# A nanobody against a halobacterial ABM domain-containing protein

The target was an ABM domain-containing protein from Halobacteria.

Target sequence: MIVIHSEVPISDESKPEASKILKDMALKSREEPGVIDYRVTFDIETPVTARIIEQYDDWDAVKSHESSSHLESFQQAIEPHMSAEPTLYQYEVTEKIEAEGP

Starting nanobody, numbered sequentially along the chain: QVKLEESGGGSVQTGGSLRLTCAASGRTYLVGGMGWFRQAPGKEREFVSGIGKDGSDTGYADSVKGRFTISRDNAKNTVDLQMNSLKPEDTAIYYCAAQLGRPVSDREEVYIYWGQGTQVTVSS

Here is the predicted structure of the unmutated complex.
């Protein structure tokens, strides 16, 4: 399993429009085979930072996502609303375990 | 998205030299380590050489050590493979590839961006 965590700085004035673009991207990405989950949040402490958490079955699923037309459309749509280049972290995960809550 | 384009392939005689270049374009901030893979007829694709994002971390397959040299120019977003003392066994399609991870890797599966490949033919 592969996890990608992106930090996407959004300009203050663009947050409502960026939110619509990010939501559409998440909905389309969750329809892809091999995408386990795709979630977007805003950071509580830096509320113009969007955080994208992506979960994939394997590297082939990542490759398929990176070649998708909806990713290309998203990148074109979101670029005017970003205040800086995104930062990405990647994780190779051996096992995802849903722990029992209290 | 990232696009990789190879150039410099062709035909040479045994003992000859070729220089391959891979140019990255698009969202090049996504480009971490880069490498070269090759596929000979009837064989699986194999790692040839890799270079980390900083250009100081390099790796070579045993079959090419001492003959091939990889280098990187981050200002131009290019990676070069200098291939010297070429042998008929080096005949293959050579693919440029890139990963998100910064360190060199010989693991094909971590490379998510790939060029279309360039033919290298070494005649006896």
């Amino acid at each position: 399993m592969i996890v990608i965590h992106s930090e996407v700085p959004i300009s203050d004035e663009s947050k409502p429009e960026a939110s619509k673009i990010l939501k559409d991207m998440a909905l389309k990405s969750r329809e892809e085979p091999g995408v386990i989950d795709y979630r977007v949040t805003f950071d509580i402490e830096t509320p113009v930072t969007a955080r994208i958490i992506e979960q994939y079955d394997d590297w082939d699923a990542v490759k398929s996502h990176e070649s998708s037309s909806h990713l290309e459309s998203f990148q074109q749509a979101i670029e005017p609303h970003m205040s800086a280049e995104p930062t990405l972290y990647q994780y190779e995960v051996t096992e995802k375990i849903e722990a029992e809550g209290p | 998205q990232v696009k990789l384009e190879e150039s410099g392939g062709g035909s040479v005689q045994t003992g000859g030299s070729l220089r391959l270049t891979c140019a990255a374009s698009g969202r090049t901030y996504l480009v971490g380590g880069m490498g070269w893979f090759r596929q000979a007829p009837g064989k699986e694709r194999e790692f040839v050489s890799g270079i980390g994002k900083d250009g100081s971390d390099t790796g070579y397959a045993d079959s090419v050590k001492g003959r091939f040299t990889i280098s990187r120019d981050n200002a131009k977003n290019t990676v070069d493979l200098q291939m010297n003392s070429l042998k008929p066994e080096d005949t293959a399609i050579y693919y440029c590839a890139a990963q998100l991870g910064r360190p060199v890797s010989d693991r094909e599966e971590v490379y998510i961006y790939w060029g279309q490949g360039t033919q290298v033919t070494v005649s006896s």

All structures and binding changes described here were computed predictions, not laboratory measurements.

## CDR3 and CDR1 along the target's helices

The first step evaluated I112→Y in the binder's CDR3, and the variant was predicted to bind far more loosely than the starting design, which served as the baseline. I112 had packed against the target's helical residues W59, V62, K63 and E66. The tyrosine variant could not be placed with confidence, perhaps because the ring was too bulky for a site that accommodated an aliphatic side chain.

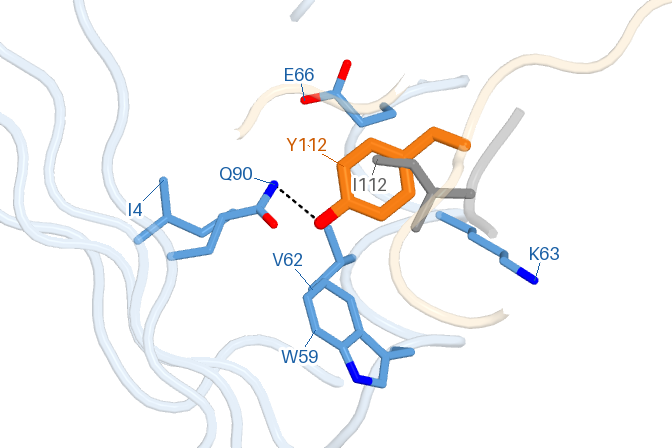
I112→Y, with the old side chain in gray, the new one in orange and target residues, including W59, V62, K63 and E66, in blue. Throughout, dashed lines are the polar contacts of just the one model drawn; a bond that most other predictions lack is treated as absent in the text.

With R27→A, Y29→V, L100→Y and Y111→S, the binder's modelled hold became much looser. In CDR1, R27 had hydrogen-bonded to target Q75, and Y29 had rested on target loop residues E85 and P86. The CDR3 residues L100 and Y111 had only grazed the surface. Shortening both CDR1 side chains may have removed support, but no reliable complex emerged to show this.

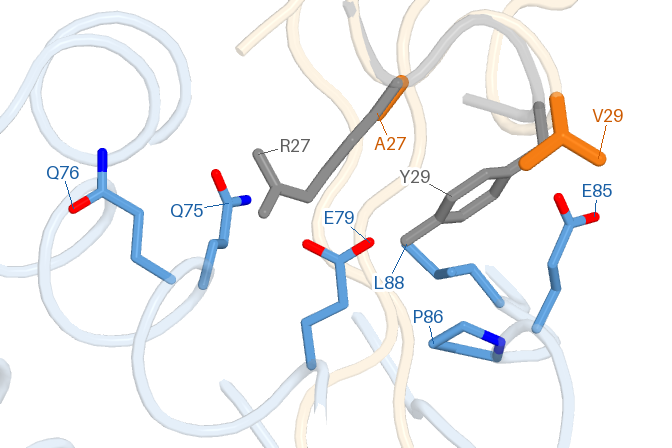
R27→A and Y29→V, laid onto the earlier pose, near target Q75, E85 and P86.

For R27→S, R107→W, V110→D and Y111→I, predicted binding was sharply down. In CDR3, R107 had formed a salt bridge with target E92, which tryptophan cannot do, and V110 had packed on target W59, a poor partner for aspartate. Serine also lacked the reach of R27 toward target Q75. The binding mode was uncertain, and no single replacement could be blamed.

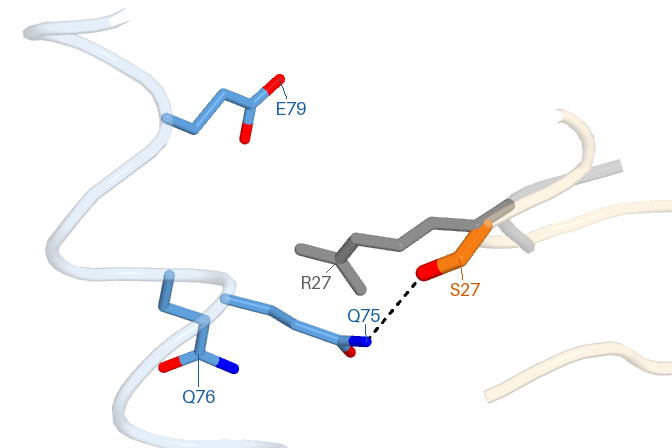
R27→S beside target Q75, Q76 and E79.

The pair V110→F and Y113→N was predicted to reduce affinity. V110 had touched target W59, while Y113, also in CDR3, had both packed against and hydrogen-bonded to target E66. Crowding by phenylalanine or the shorter reach of asparagine might have been responsible, although the variant's placement was too doubtful to tell.

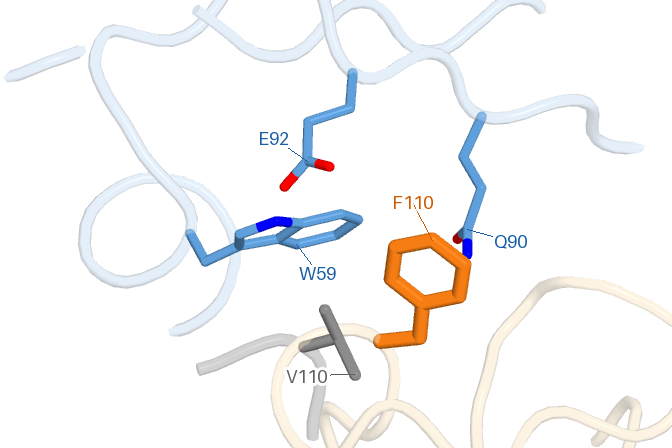
V110→F with target W59, Q90 and E92.

## CDR3 at the target's strands

As a variant of the baseline, R107→S was computed to be a weaker binder. The salt bridge to E92, on a target strand, disappeared, and the short, neutral serine found no lasting partner. Binder Y113 also stopped packing on target E66, suggesting that the arginine helped to seat the rest of CDR3.

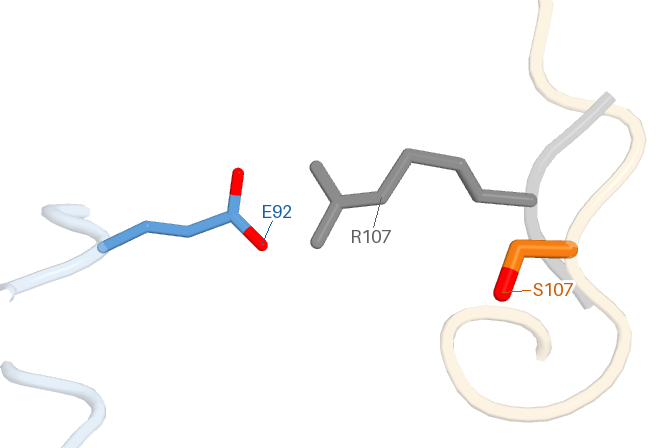
R107→S opposite target E92.

When L100→Q was applied, binding was expected to strengthen. Leucine had merely brushed target I4 and Q90, whereas glutamine hydrogen-bonded to target E66 and Q90 and packed on L88. Its amide, able to donate and accept hydrogen bonds, appeared well suited to linking helix and strand. Elsewhere, binder L30 left target L88, and the backbone of framework residue Q1 gained a hydrogen bond to target E72. This variant became the baseline.

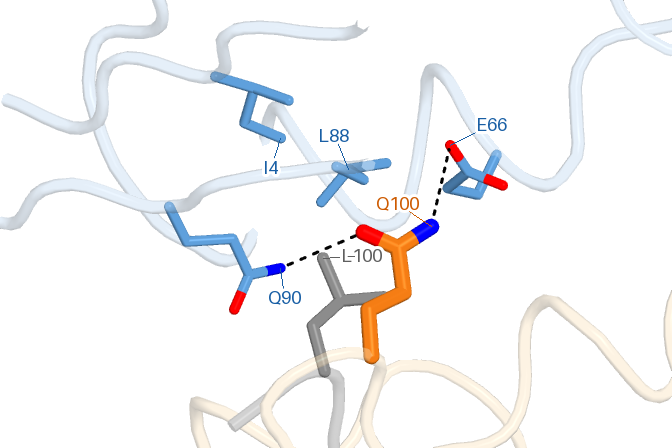
L100→Q among target I4, E66, L88 and Q90.

## The helical face and the adjoining loop

The next step tested L30→N, V110→S, I112→A and Y113→F, which gave a far looser predicted binder. L30 had only skimmed target Q75, but V110 had covered target W59, I112 had packed on target V62, K63 and E66, and Y113 had hydrogen-bonded to E66. The variant had no dependable pose, plausibly because it gave up both nonpolar bulk and the tyrosine hydroxyl.

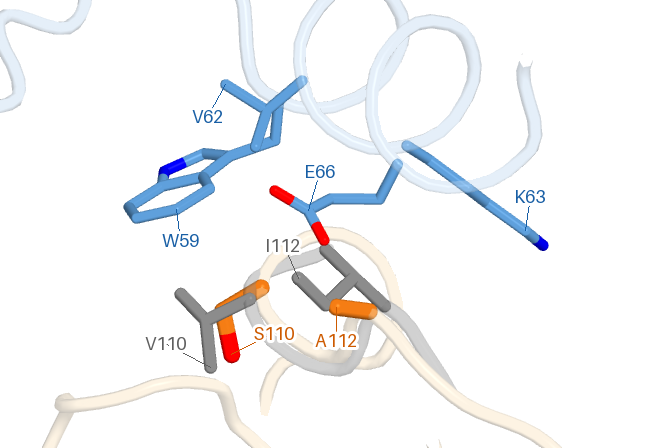
I112→A and V110→S, laid onto the earlier pose, near target W59, V62, K63 and E66.

Under R27→F and G101→A, the modelled hold grew tighter. In the baseline, R27 had formed salt bridges with target E72 and E79 and a hydrogen bond with Q75. Phenylalanine instead packed on target Q75 and Q76, hinting that a flat ring could serve even on this polar helix. In CDR3, A101 only grazed target Q90, to which the glycine backbone had hydrogen-bonded. Binder Q1 exchanged its hydrogen bond to target E72 for bonds to the backbone of S67 and S68. Both replacements were carried forward, their separate effects unresolved in this step.

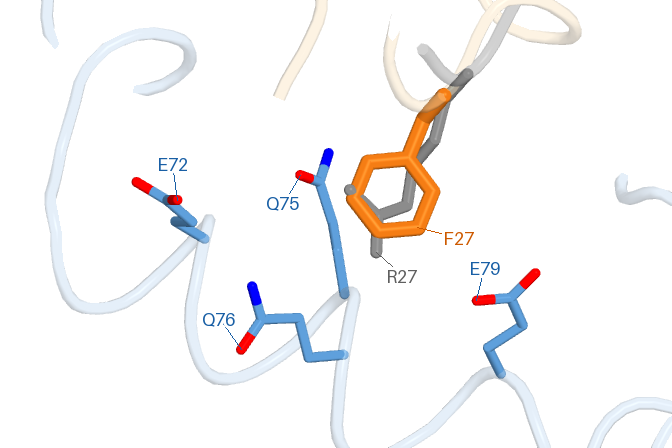
R27→F beside target E72, Q75, Q76 and E79.

For Y29→M, D54→S, R102→K and I112→L, predicted binding was up. M29 kept the tyrosine's contacts with target E85 and P86 and extended to E79 and M82, as might be expected of a flexible, nonpolar chain settling between helix and loop. L112 retained target V62 and K63 but exchanged E66 for W59, while binder F27 lost target Q76. Positions 54 in CDR2 and 102 in CDR3 made no steady contact before or after. The packing changes offered the likeliest explanation, though none was isolated, and all four replacements entered the baseline.

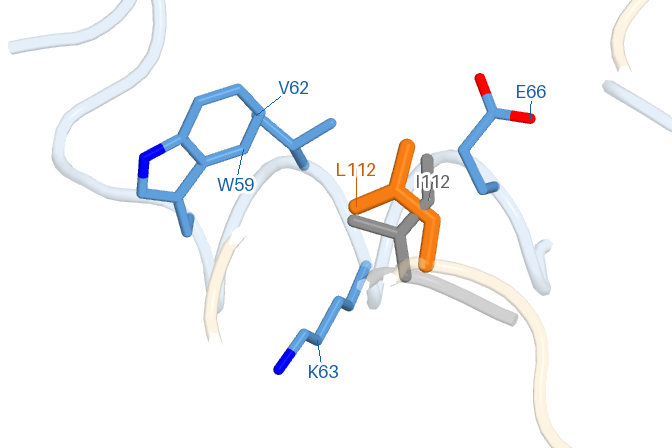
I112→L among target W59, V62, K63 and E66.

## Around target E66, Q90 and E92

Compared with this baseline, Q100→M was predicted to lower affinity. Methionine packed on target E66 and L88 but lost the glutamine's hydrogen bonds to E66 and Q90. Together with the earlier leucine, this suggested that filling the space mattered less than satisfying the polar groups around it.

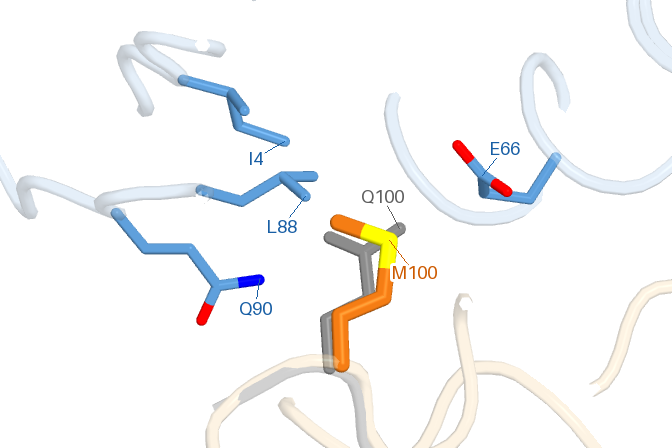
Q100→M among target I4, E66, L88 and Q90.

The variant bearing F27→L, Q100→K, A101→N and E109→Y was computed to be a much weaker binder. F27 had lain on target Q75 and E79, Q100 had linked target E66 and Q90, A101 had been marginal, and E109 had packed on target W59. Lysine cannot accept hydrogen bonds as an amide does, but without a trustworthy pose the cause remained open.

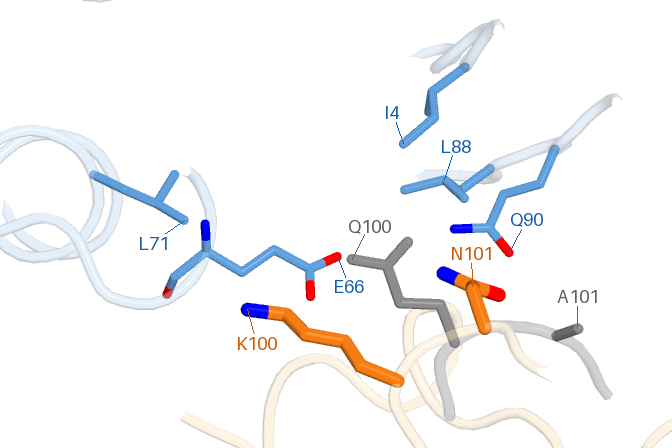
Q100→K and A101→N near target E66, L88 and Q90.

When R107→S was applied to the newer baseline, binding was expected to weaken. Serine again found no partner in place of the salt bridge, and binder E109 now lay close to target E92, suggesting that the arginine had also offset repulsion between the two acids. Packing on target L88 passed from binder Q100 to L30.

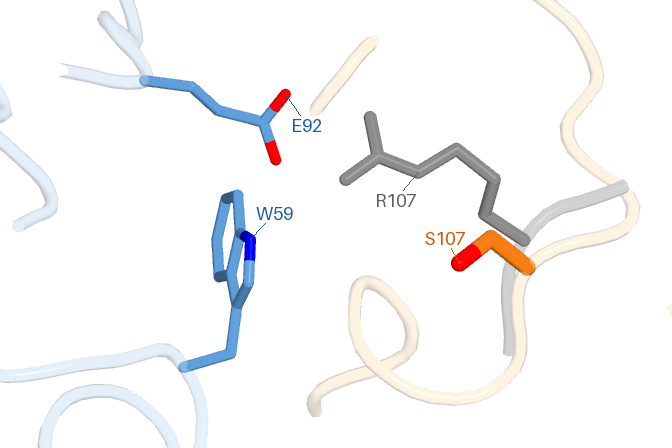
R107→S with target W59 and E92.

Evaluation of L112→S with Y113→M gave a far looser predicted binder. S112 hydrogen-bonded to target E66 but abandoned the leucine's packing on W59, V62 and K63, and M113 lost the tyrosine's hold on E66 altogether. Binder Q100 also lost its hydrogen bond to target E66, and M29 slipped from target E79 and E85. The serine's bond and a new one from the backbone of binder E109 to target K63 apparently could not compensate.

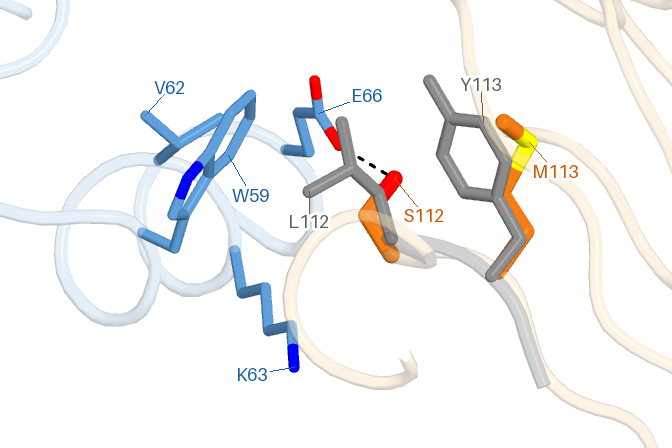
L112→S and Y113→M against target W59, V62, K63 and E66.

## CDR1 near target Q75, E79 and M82

With F27→R alone, the modelled hold became much looser. Arginine hydrogen-bonded to and packed on target Q75, but lost the ring's contact with E79 and formed no salt bridge. Binder M29 also withdrew from target E79 and M82. This step isolated the value of phenylalanine in this background, where it may have helped to position the methionine.

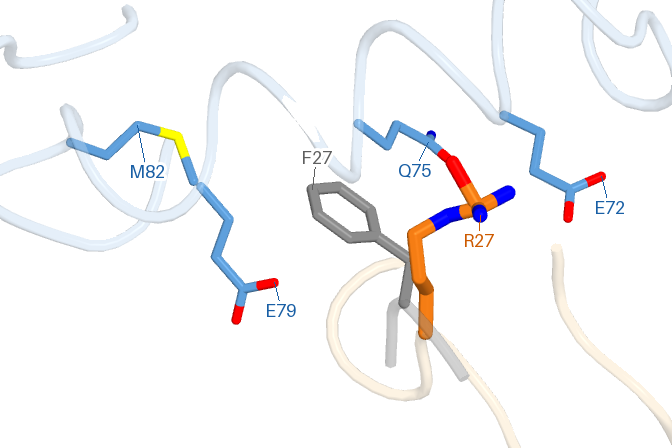
F27→R beside target E72, Q75, E79 and M82.

For F27→R with Q100→F, predicted binding was steeply down. R27 only packed on target Q75, and M29 lost target E79, M82 and P86. F100 packed on target I4, E66 and L88 without the glutamine's hydrogen bonds, while binder Q1 gained one to the backbone of E66. Because F27→R was already costly alone, the share due to F100 was unclear.

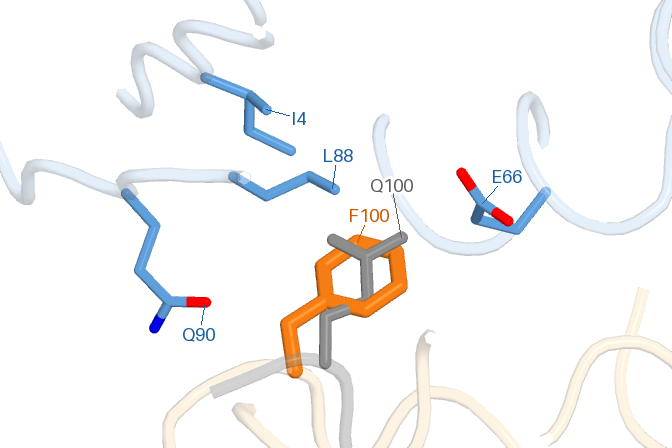
Q100→F among target I4, E66, L88 and Q90.

Together, M29→E, A101→H, E108→Q and Y113→V were predicted to reduce affinity greatly. M29 had packed beside target E79 and E85, which would probably repel a glutamate, and valine could not reproduce the hydrogen bond from Y113 to target E66. A101 and E108 had made only glancing contacts. These explanations stayed tentative because no convincing complex was obtained.

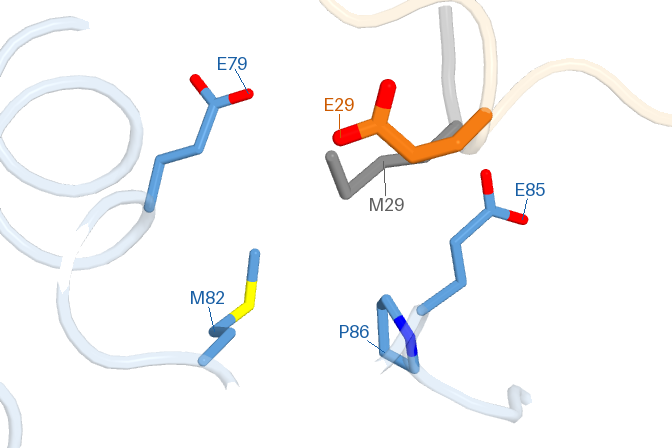
M29→E, laid onto the earlier pose, near target E79, M82, E85 and P86.

The variant with M29→N, L30→H, Q100→M and Y111→E was computed to be a far weaker binder, with no well-defined position on the target. L30 and Y111 had been peripheral. Asparagine was probably too short and polar to match the packing of M29 around target M82 and P86, and Q100→M had already lowered predicted affinity alone, but their contributions could not be separated.

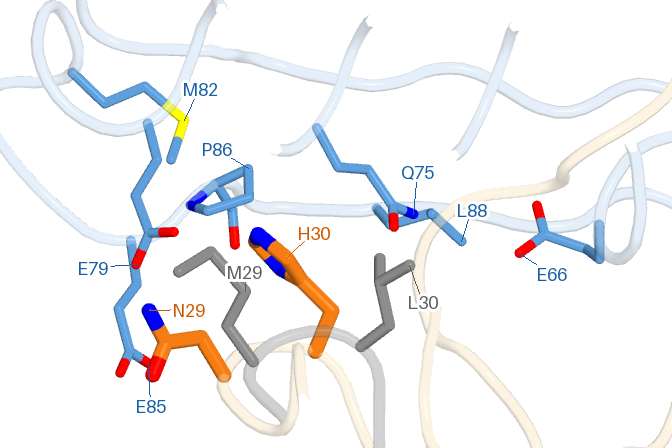
M29→N and L30→H, laid onto the earlier pose, near target Q75, E79, M82, P86 and L88.

## What the target favored

The best design combined R27→F, Y29→M, D54→S, L100→Q, G101→A, R102→K and I112→L. It was predicted to bind far better than the starting nanobody, although its interface was modelled with only moderate confidence.

Final sequence: QVKLEESGGGSVQTGGSLRLTCAASGFTMLVGGMGWFRQAPGKEREFVSGIGKSGSDTGYADSVKGRFTISRDNAKNTVDLQMNSLKPEDTAIYYCAAQQAKPVSDREEVYLYWGQGTQVTVSS

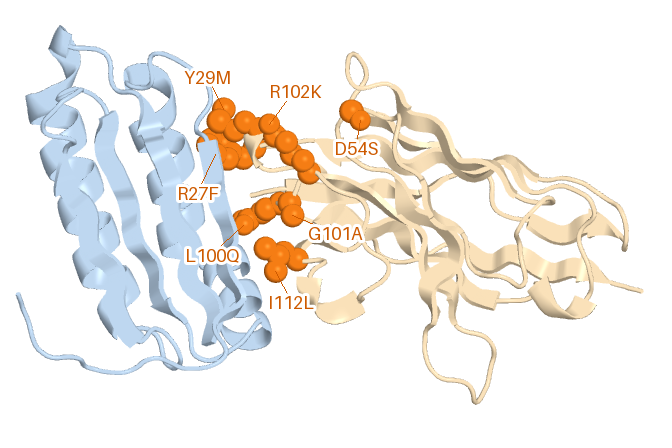
The whole final complex, with the target in pale blue, the binder in pale orange and side chains that differ from the start as orange spheres.

The predictions most directly favored three binder residues: an amide at Q100 to hydrogen-bond with target E66 and Q90, a positive charge at R107 to pair with target E92, and an aromatic ring at F27 to lie on target Q75 and E79. Evidence from combined replacements also favored a flexible, nonpolar M29 against target M82 and P86, a medium-sized aliphatic residue at 112 against target W59, V62 and K63, and the hydroxyl-bearing ring of Y113 at target E66. Binder E109 and V110 on target W59, and Q1 on target E72 and Q75, completed the interface but were never varied alone.

The predictions argued against tyrosine at binder position 112, nonpolar residues at 100, loss of the charge at 107 and a return to arginine at 27. Less certainly, they discouraged small or acidic residues at 29, 110 and 112, and any replacement that removed the hydrogen bond from Y113.